# Designing a nanobody against a Coprinopsis DUF6593 domain-containing protein

Target, a DUF6593 domain-containing protein from Coprinopsis: MADSSNSNLRYLILTPDNPCNTTITDQETGEKVYTVKTEHPDHSYTKVTRVSDGELIASWQWREIRSDLLTLGKAPPVSSSGWLRKSKIPFVHSVYFDDDQKREYTWKGNAPGETLELYTKGKKNPIAQFKKQFRYTDRKQTPPQEVNIPAKLTLDPRAFEIQDLVVISFLLLEKERRIRDASASLMADSLAVPDFNGDYGSGRQPRK

Starting nanobody, numbered sequentially along the chain: EVQLVESGGGLVQAGGSLRLSCVASGIIVEDDVMAWYRQPPGNERDWVATIVDDQTFYADSVKGRFTVSRDNAKNTLYLQMNSLEPEDTATYYCWDSPNNIWGQGTLVTVSS

A model of the two together, with the target as the first chain:
Amino acid sequence: MADSSNSNLRYLILTPDNPCNTTITDQETGEKVYTVKTEHPDHSYTKVTRVSDGELIASWQWREIRSDLLTLGKAPPVSSSGWLRKSKIPFVHSVYFDDDQKREYTWKGNAPGETLELYTKGKKNPIAQFKKQFRYTDRKQTPPQEVNIPAKLTLDPRAFEIQDLVVISFLLLEKERRIRDASASLMADSLAVPDFNGDYGSGRQPRK
Amino acid sequence: EVQLVESGGGLVQAGGSLRLSCVASGIIVEDDVMAWYRQPPGNERDWVATIVDDQTFYADSVKGRFTVSRDNAKNTLYLQMNSLEPEDTATYYCWDSPNNIWGQGTLVTVSS
């Protein structure tokens, strides 16, 4: 993510760290950029609203077994898996999407415990990176202090050009990842060994 | 392998009706987000209708005239087209959204 001119990065803060219900703010200006709300009439629907003009830039209906029903802007509804496409190669966890100009982007780091990073052709460094909220106790302070590092999506200028799509694809992917990782932990516990060190956001040491 | 085969296209006079069929193999039509698109001569493909679960969605230009439906026992998607207009002349395609698979298309010509 970093390059020699780090001052041109944009930092989007998720408060709270919940891709389904959060306010996304620009770290430098403090301004709200997106509102993400999940509503529950007959089905769960997530709506992403751009604050600057109030436009609903995406919504999706949750589906339990199948991919969500995604609406991008005013486009017709599609399967989220048809837009946000997973690699079919075993053990490759890359996820792809296209922008409105048919340029392809790749999210990497979709495996449990990894950091999501977005790539585009022709750039060797990621154009966006997500880090989950992280809390720790700073014991070098008197008294010891709880430190909270908020969830943050970092974007370079290339990601700015398609910021709405970066955010939409990120929110969809992170929702699916958190649901899958919880299920994977439960699956591991029930099928083979009842211990799974699947502490989301911490160490992965197995317990036996 | 996923395959979609459209049928039912033809020549029809304005004001007439036509029903298109899309027989699927390799997927379960009931489970997928599926759609009809059309490509008028010399133009890009335009969205017509989408069906998913109990829900249907339509382009403004066809609302009230076209109905998308499916027969899950036959694994078949339908497009009932009523009150056809010359502007409805196009090749109609069935589309399976999660796999991004298109049929070969069926031509509908609406004469005045």

All structures and binding effects here are computed rather than measured.

## Round 1: Position 29

In silico, isoleucine in place of the binder's Val29 should sharply lower affinity. Val29, in CDR1, has no steady target contact, yet the mutant cannot be placed confidently on the target. The contacts do not explain this, and the starting design remains the baseline.

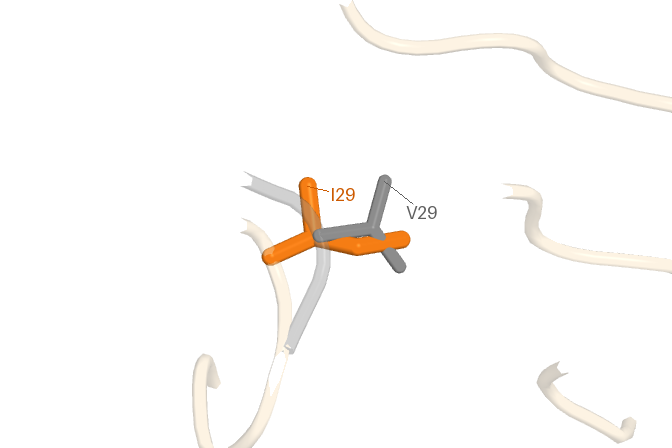
Isoleucine (orange) in place of Val29 (gray), with no target residue (blue in these close-ups) near enough to draw. Here and below, any dashes link polar atoms that lie close in one sampled model; a bond that most other predictions lack is treated as absent in the text.

## Round 2: Position 33

The model says tryptophan in place of the binder's Val33 greatly weakens the interface. This CDR1 valine rests against the target's Leu69, Val78 and Ser79, whereas tryptophan yields no reliable pose. The space probably suits a compact hydrophobic group, so valine stays.

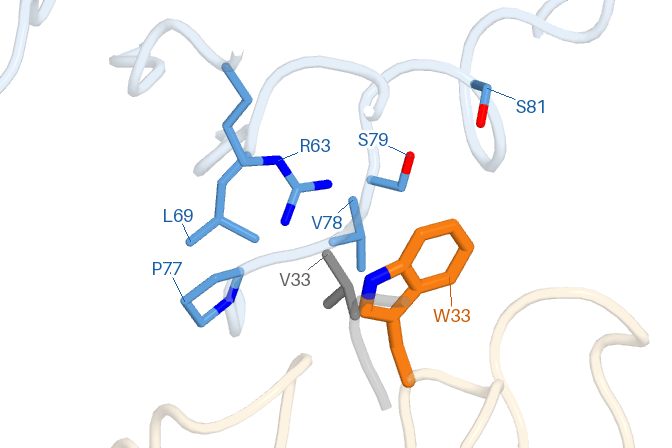
Tryptophan in place of Val33, near target Leu69, Val78 and Ser79.

## Round 3: Position 97

With threonine in place of the binder's Ser97, modelled binding moves steeply downward. The CDR3 serine lies against the target's Ser79 and hydrogen-bonds to its backbone. Threonine also has a hydroxyl but gives no dependable pose, suggesting that even an extra methyl group crowds this site. Serine is retained.

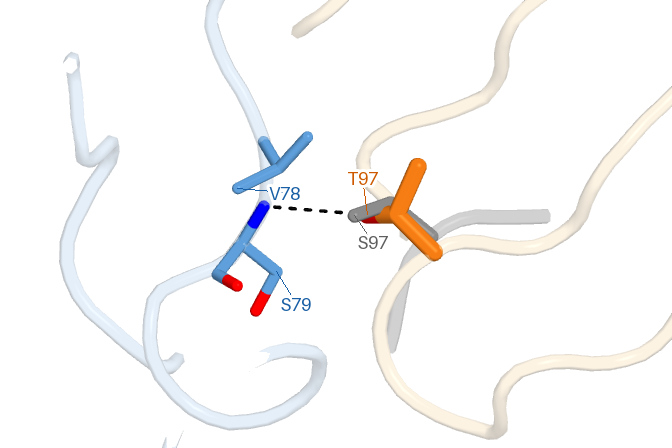
Threonine in place of Ser97, beside target Val78 and Ser79.

## Round 4: Position 98

Arginine in place of the binder's Pro98 severely weakens predicted binding and is dropped. Proline, in CDR3, touches the target's Ser79, while the mutant's placement is uncertain. A long, positive side chain may be unwelcome near the target's Arg66.

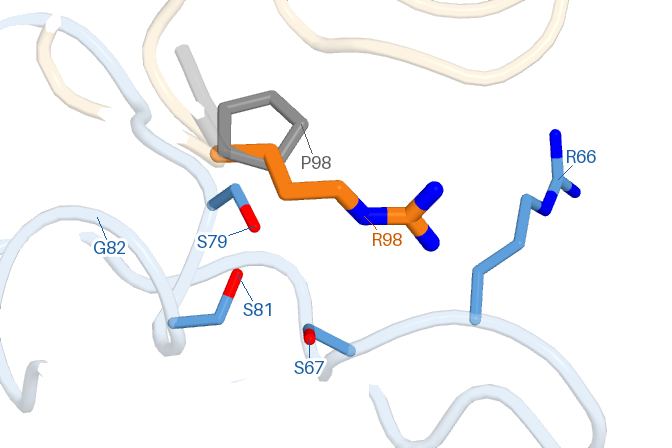
Arginine in place of Pro98, near target Arg66, Ser79 and Ser81.

## Round 5: Positions 33, 53 and 95

On this prediction, tyrosine in place of the binder's Val33, tryptophan in place of Asp53 and threonine in place of Trp95 would make binding much weaker. No credible pose emerges, and the baseline stands.

The mutations disturb Val33's hydrophobic contacts, remove the charge that pairs CDR2's Asp53 with the target's Arg63 and Arg66, and take away the CDR3 ring covering the target's Val78. Any of these could be responsible.

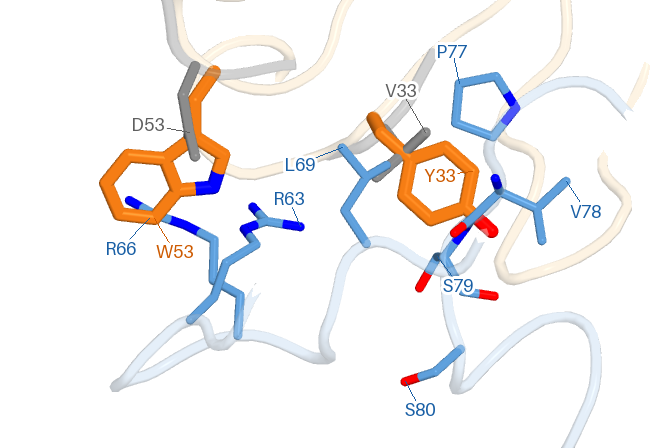
Tyrosine in place of Val33 and tryptophan in place of Asp53, laid onto the earlier pose near target Arg63, Arg66 and Leu69.

## Round 6: Position 52

Our model estimates that alanine in place of the binder's Val52 boosts binding. In CDR2, valine contacts the target's Arg63 and Leu69, while alanine touches only Leu69. The smaller group may ease crowding beside Arg63 while preserving a hydrophobic contact. Ala52 enters the baseline.

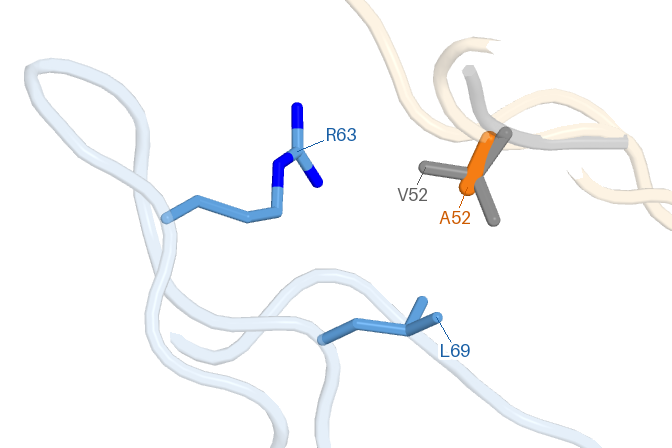
Alanine in place of Val52, beside target Arg63 and Leu69.

## Round 7: Positions 33, 52 and 53

In silico, phenylalanine in place of the binder's Val33, glycine in place of Ala52 and proline in place of Asp53 should greatly lower affinity. The variant lacks a trustworthy pose and is discarded.

Position 33 again receives a ring, glycine loses the methyl that meets the target's Leu69, and proline cannot form Asp53's salt bridges. Their individual costs are unknown.

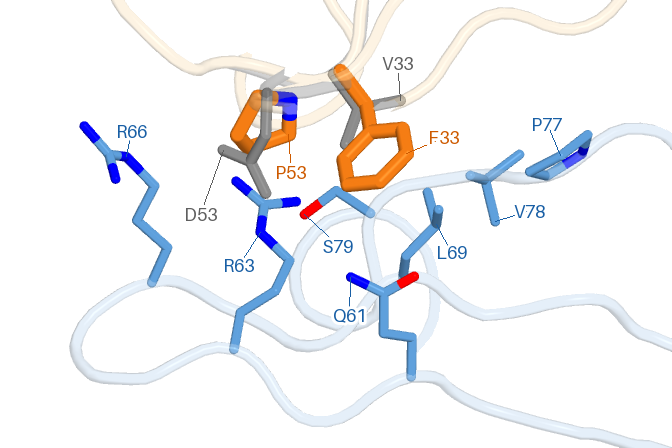
Phenylalanine in place of Val33 and proline in place of Asp53, laid onto the earlier pose near target Arg63, Arg66 and Leu69.

## Round 8: Positions 55, 57 and 98

The model says phenylalanine in place of the binder's Gln55, tyrosine in place of Phe57 and aspartate in place of Pro98 together weaken the interface. None is carried forward.

In CDR2, Phe55 trades a hydrogen bond to the target's Gln61 for packing against His43 and Gln61, while Tyr57 still meets the target's Leu69 and Pro77. Asp98 adds a hydrogen bond to the target's Ser79, and the framework's Trp47 gains contact with Pro77. Losing the Gln61 bond may outweigh these gains, although no mutation is isolated.

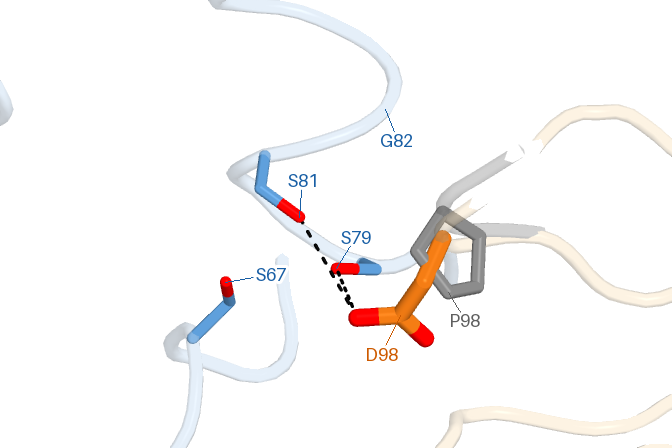
Aspartate in place of Pro98, near target Ser67, Ser79 and Ser81.

## Round 9: Position 97

With tyrosine in place of the binder's Ser97, modelled binding falls far below the baseline, which stands. Serine bonds to the backbone of the target's Ser79, but tyrosine leaves the pose unresolved. Its ring presumably cannot fit so near the target's main chain.

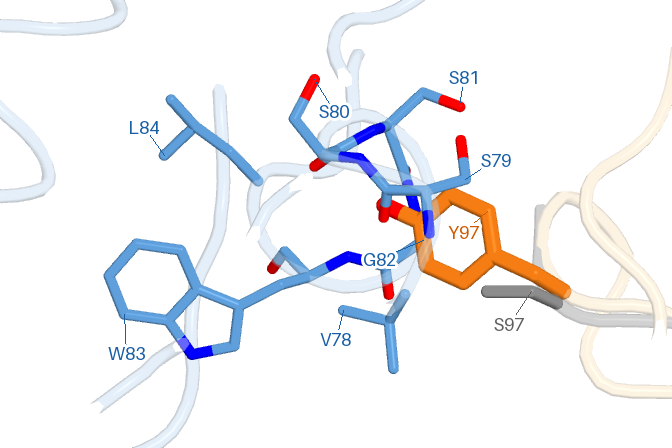
Tyrosine in place of Ser97, laid onto the earlier pose near target Val78, Ser79 and Trp83.

## Round 10: Positions 30, 53 and 97

Tryptophan in place of the binder's Glu30, glutamate in place of Asp53 and valine in place of Ser97 drastically weaken predicted binding. No convincing pose results, and the baseline is unchanged.

Glu30, in CDR1, only grazes the target's Arg66. Glu53 preserves the charge facing Arg63 and Arg66 but lengthens its reach, and Val97 lacks the hydroxyl for bonding to the target's Ser79. Earlier rounds make Val97 a suspect without clearing the others.

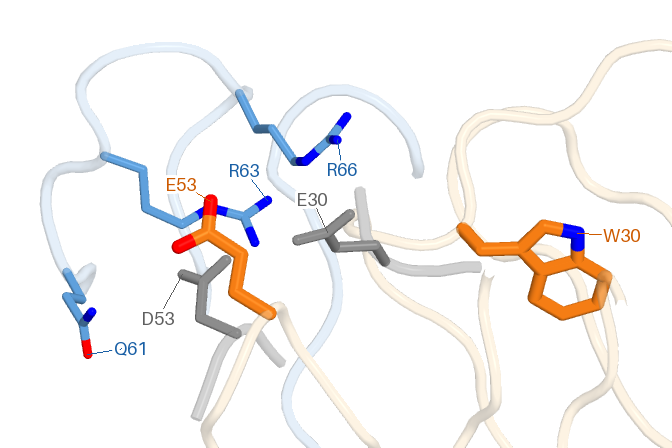
Glutamate in place of Asp53 and tryptophan in place of Glu30, near target Gln61, Arg63 and Arg66.

## Round 11: Position 57

On this prediction, tryptophan in place of the binder's Phe57 would make binding stronger. Both side chains lie against the target's Leu69 and Pro77, so the broader indole probably covers the same hydrophobic patch more fully. Trp57 joins Ala52 in the baseline.

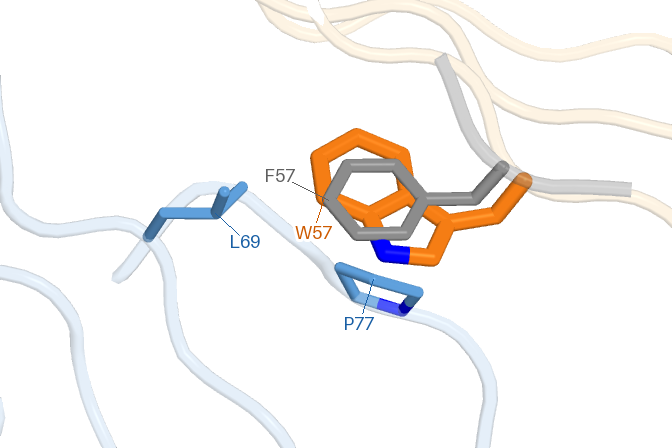
Tryptophan in place of Phe57, beside target Leu69 and Pro77.

## Round 12: Positions 52, 55 and 57

Our model estimates that valine in place of the binder's Ala52, lysine in place of Gln55 and phenylalanine in place of Trp57 greatly diminish binding. The baseline holds.

This variant undoes both earlier gains and is simply the starting design plus Lys55. The starting design has a defined pose and this one does not, which implicates lysine. It may disrupt the hydrogen bond to the target's Gln61 or be repelled by Arg63.

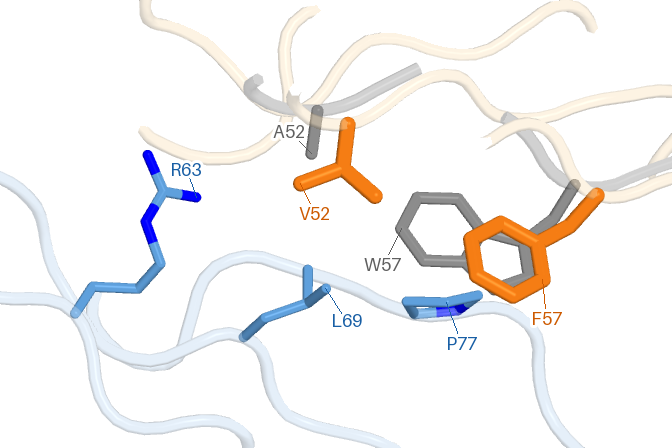
Phenylalanine in place of Trp57 and valine in place of Ala52, near target Arg63, Leu69 and Pro77.

## Round 13: Position 98

In silico, aspartate in place of the binder's Pro98 should leave affinity about the same. It keeps proline's contact with the target's Ser79 and adds a hydrogen bond, perhaps offset by the cost of shedding water or loosening the loop. Pro98 stays, and the loss in round 8 now seems likelier to involve position 55 or 57.

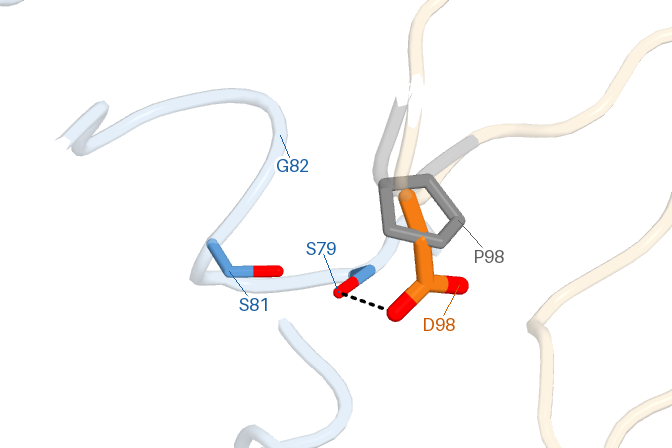
Aspartate in place of Pro98, near target Ser79, Ser81 and Gly82.

## Round 14: Position 97

The model says tyrosine in place of the binder's Ser97, now alongside Trp57, greatly weakens the interface. Again, serine's hydrogen bond to the backbone of the target's Ser79 gives way to an uncertain pose. The gain in CDR2 does not rescue this bulky substitution, and serine remains.

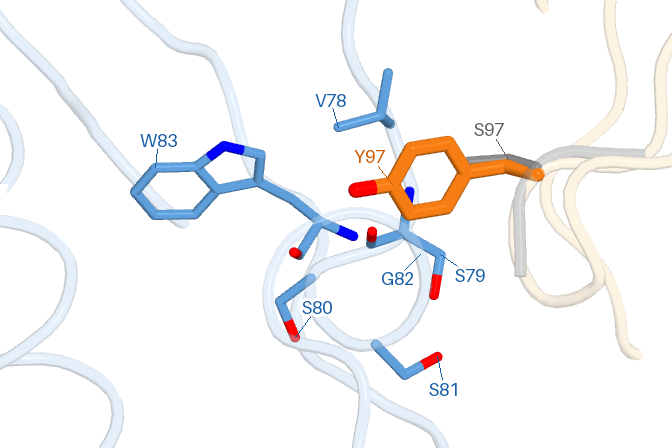
Tyrosine in place of Ser97, laid onto the earlier pose near target Val78, Ser79 and Ser80.

## Round 15: Positions 32, 56 and 98

With histidine in place of the binder's Asp32, glutamate in place of Thr56 and aspartate in place of Pro98, modelled binding moves upward. All three enter the baseline.

Asp98 again hydrogen-bonds to the target's Ser79, while positions 32 (CDR1) and 56 (CDR2) have no steady target contact before or after. Since Asp98 alone makes little difference, the gain presumably involves one or both of the others, but the contacts do not show how.

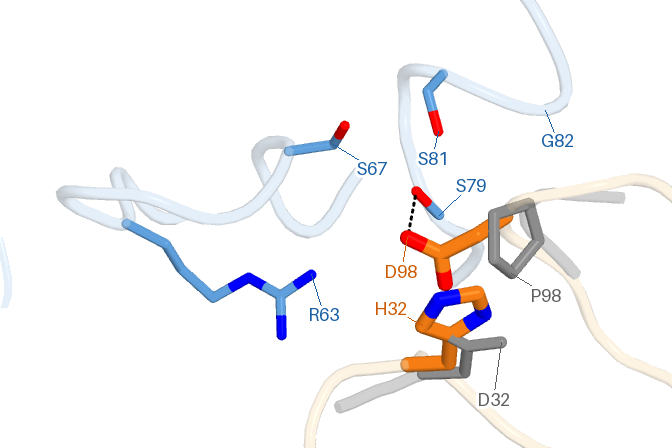
Aspartate in place of Pro98 and histidine in place of Asp32, near target Arg63, Ser79 and Ser81.

## What the predictions favor

The best design carries His32, Ala52, Glu56, Trp57 and Asp98. It has a confidently modelled interface and is predicted to bind far better than the start.

Final sequence: EVQLVESGGGLVQAGGSLRLSCVASGIIVEDHVMAWYRQPPGNERDWVATIADDQEWYADSVKGRFTVSRDNAKNTLYLQMNSLEPEDTATYYCWDSDNNIWGQGTLVTVSS

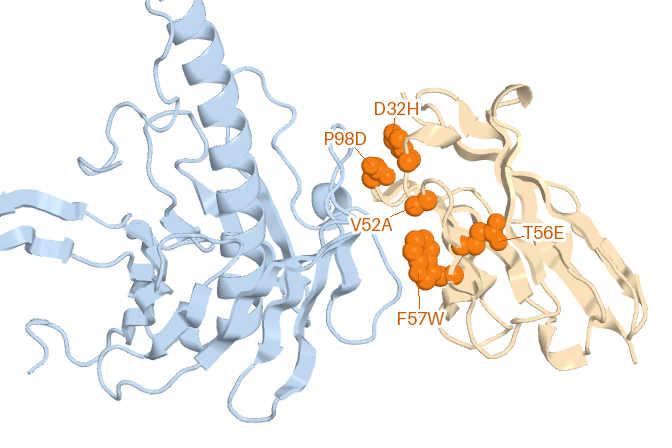
The final complex, with the target pale blue, the binder pale orange and the side chains that differ from the start as orange spheres.

The predictions favor hydrophobic groups sized to the target's Leu69 and its Pro76 to Ser79 loop. On the binder, that means compact Val33, small Ala52 and broad Trp57, with Trp47 against the target's Pro76 and Trp95 against its Val78.

Around that patch, the binder's Asp31 and Asp53 pair with the target's Arg66 and Arg63 respectively, and Gln55 hydrogen-bonds to the target's Gln61. The target's Ser79 favors a small serine at binder position 97 and accepts proline or aspartate at 98.

The predictions argue against isoleucine at binder position 29, aromatic rings at 33, anything larger than serine at 97, lysine at 55 and arginine at 98. Replacing Asp53 also looks risky, although it is only ever changed alongside other residues.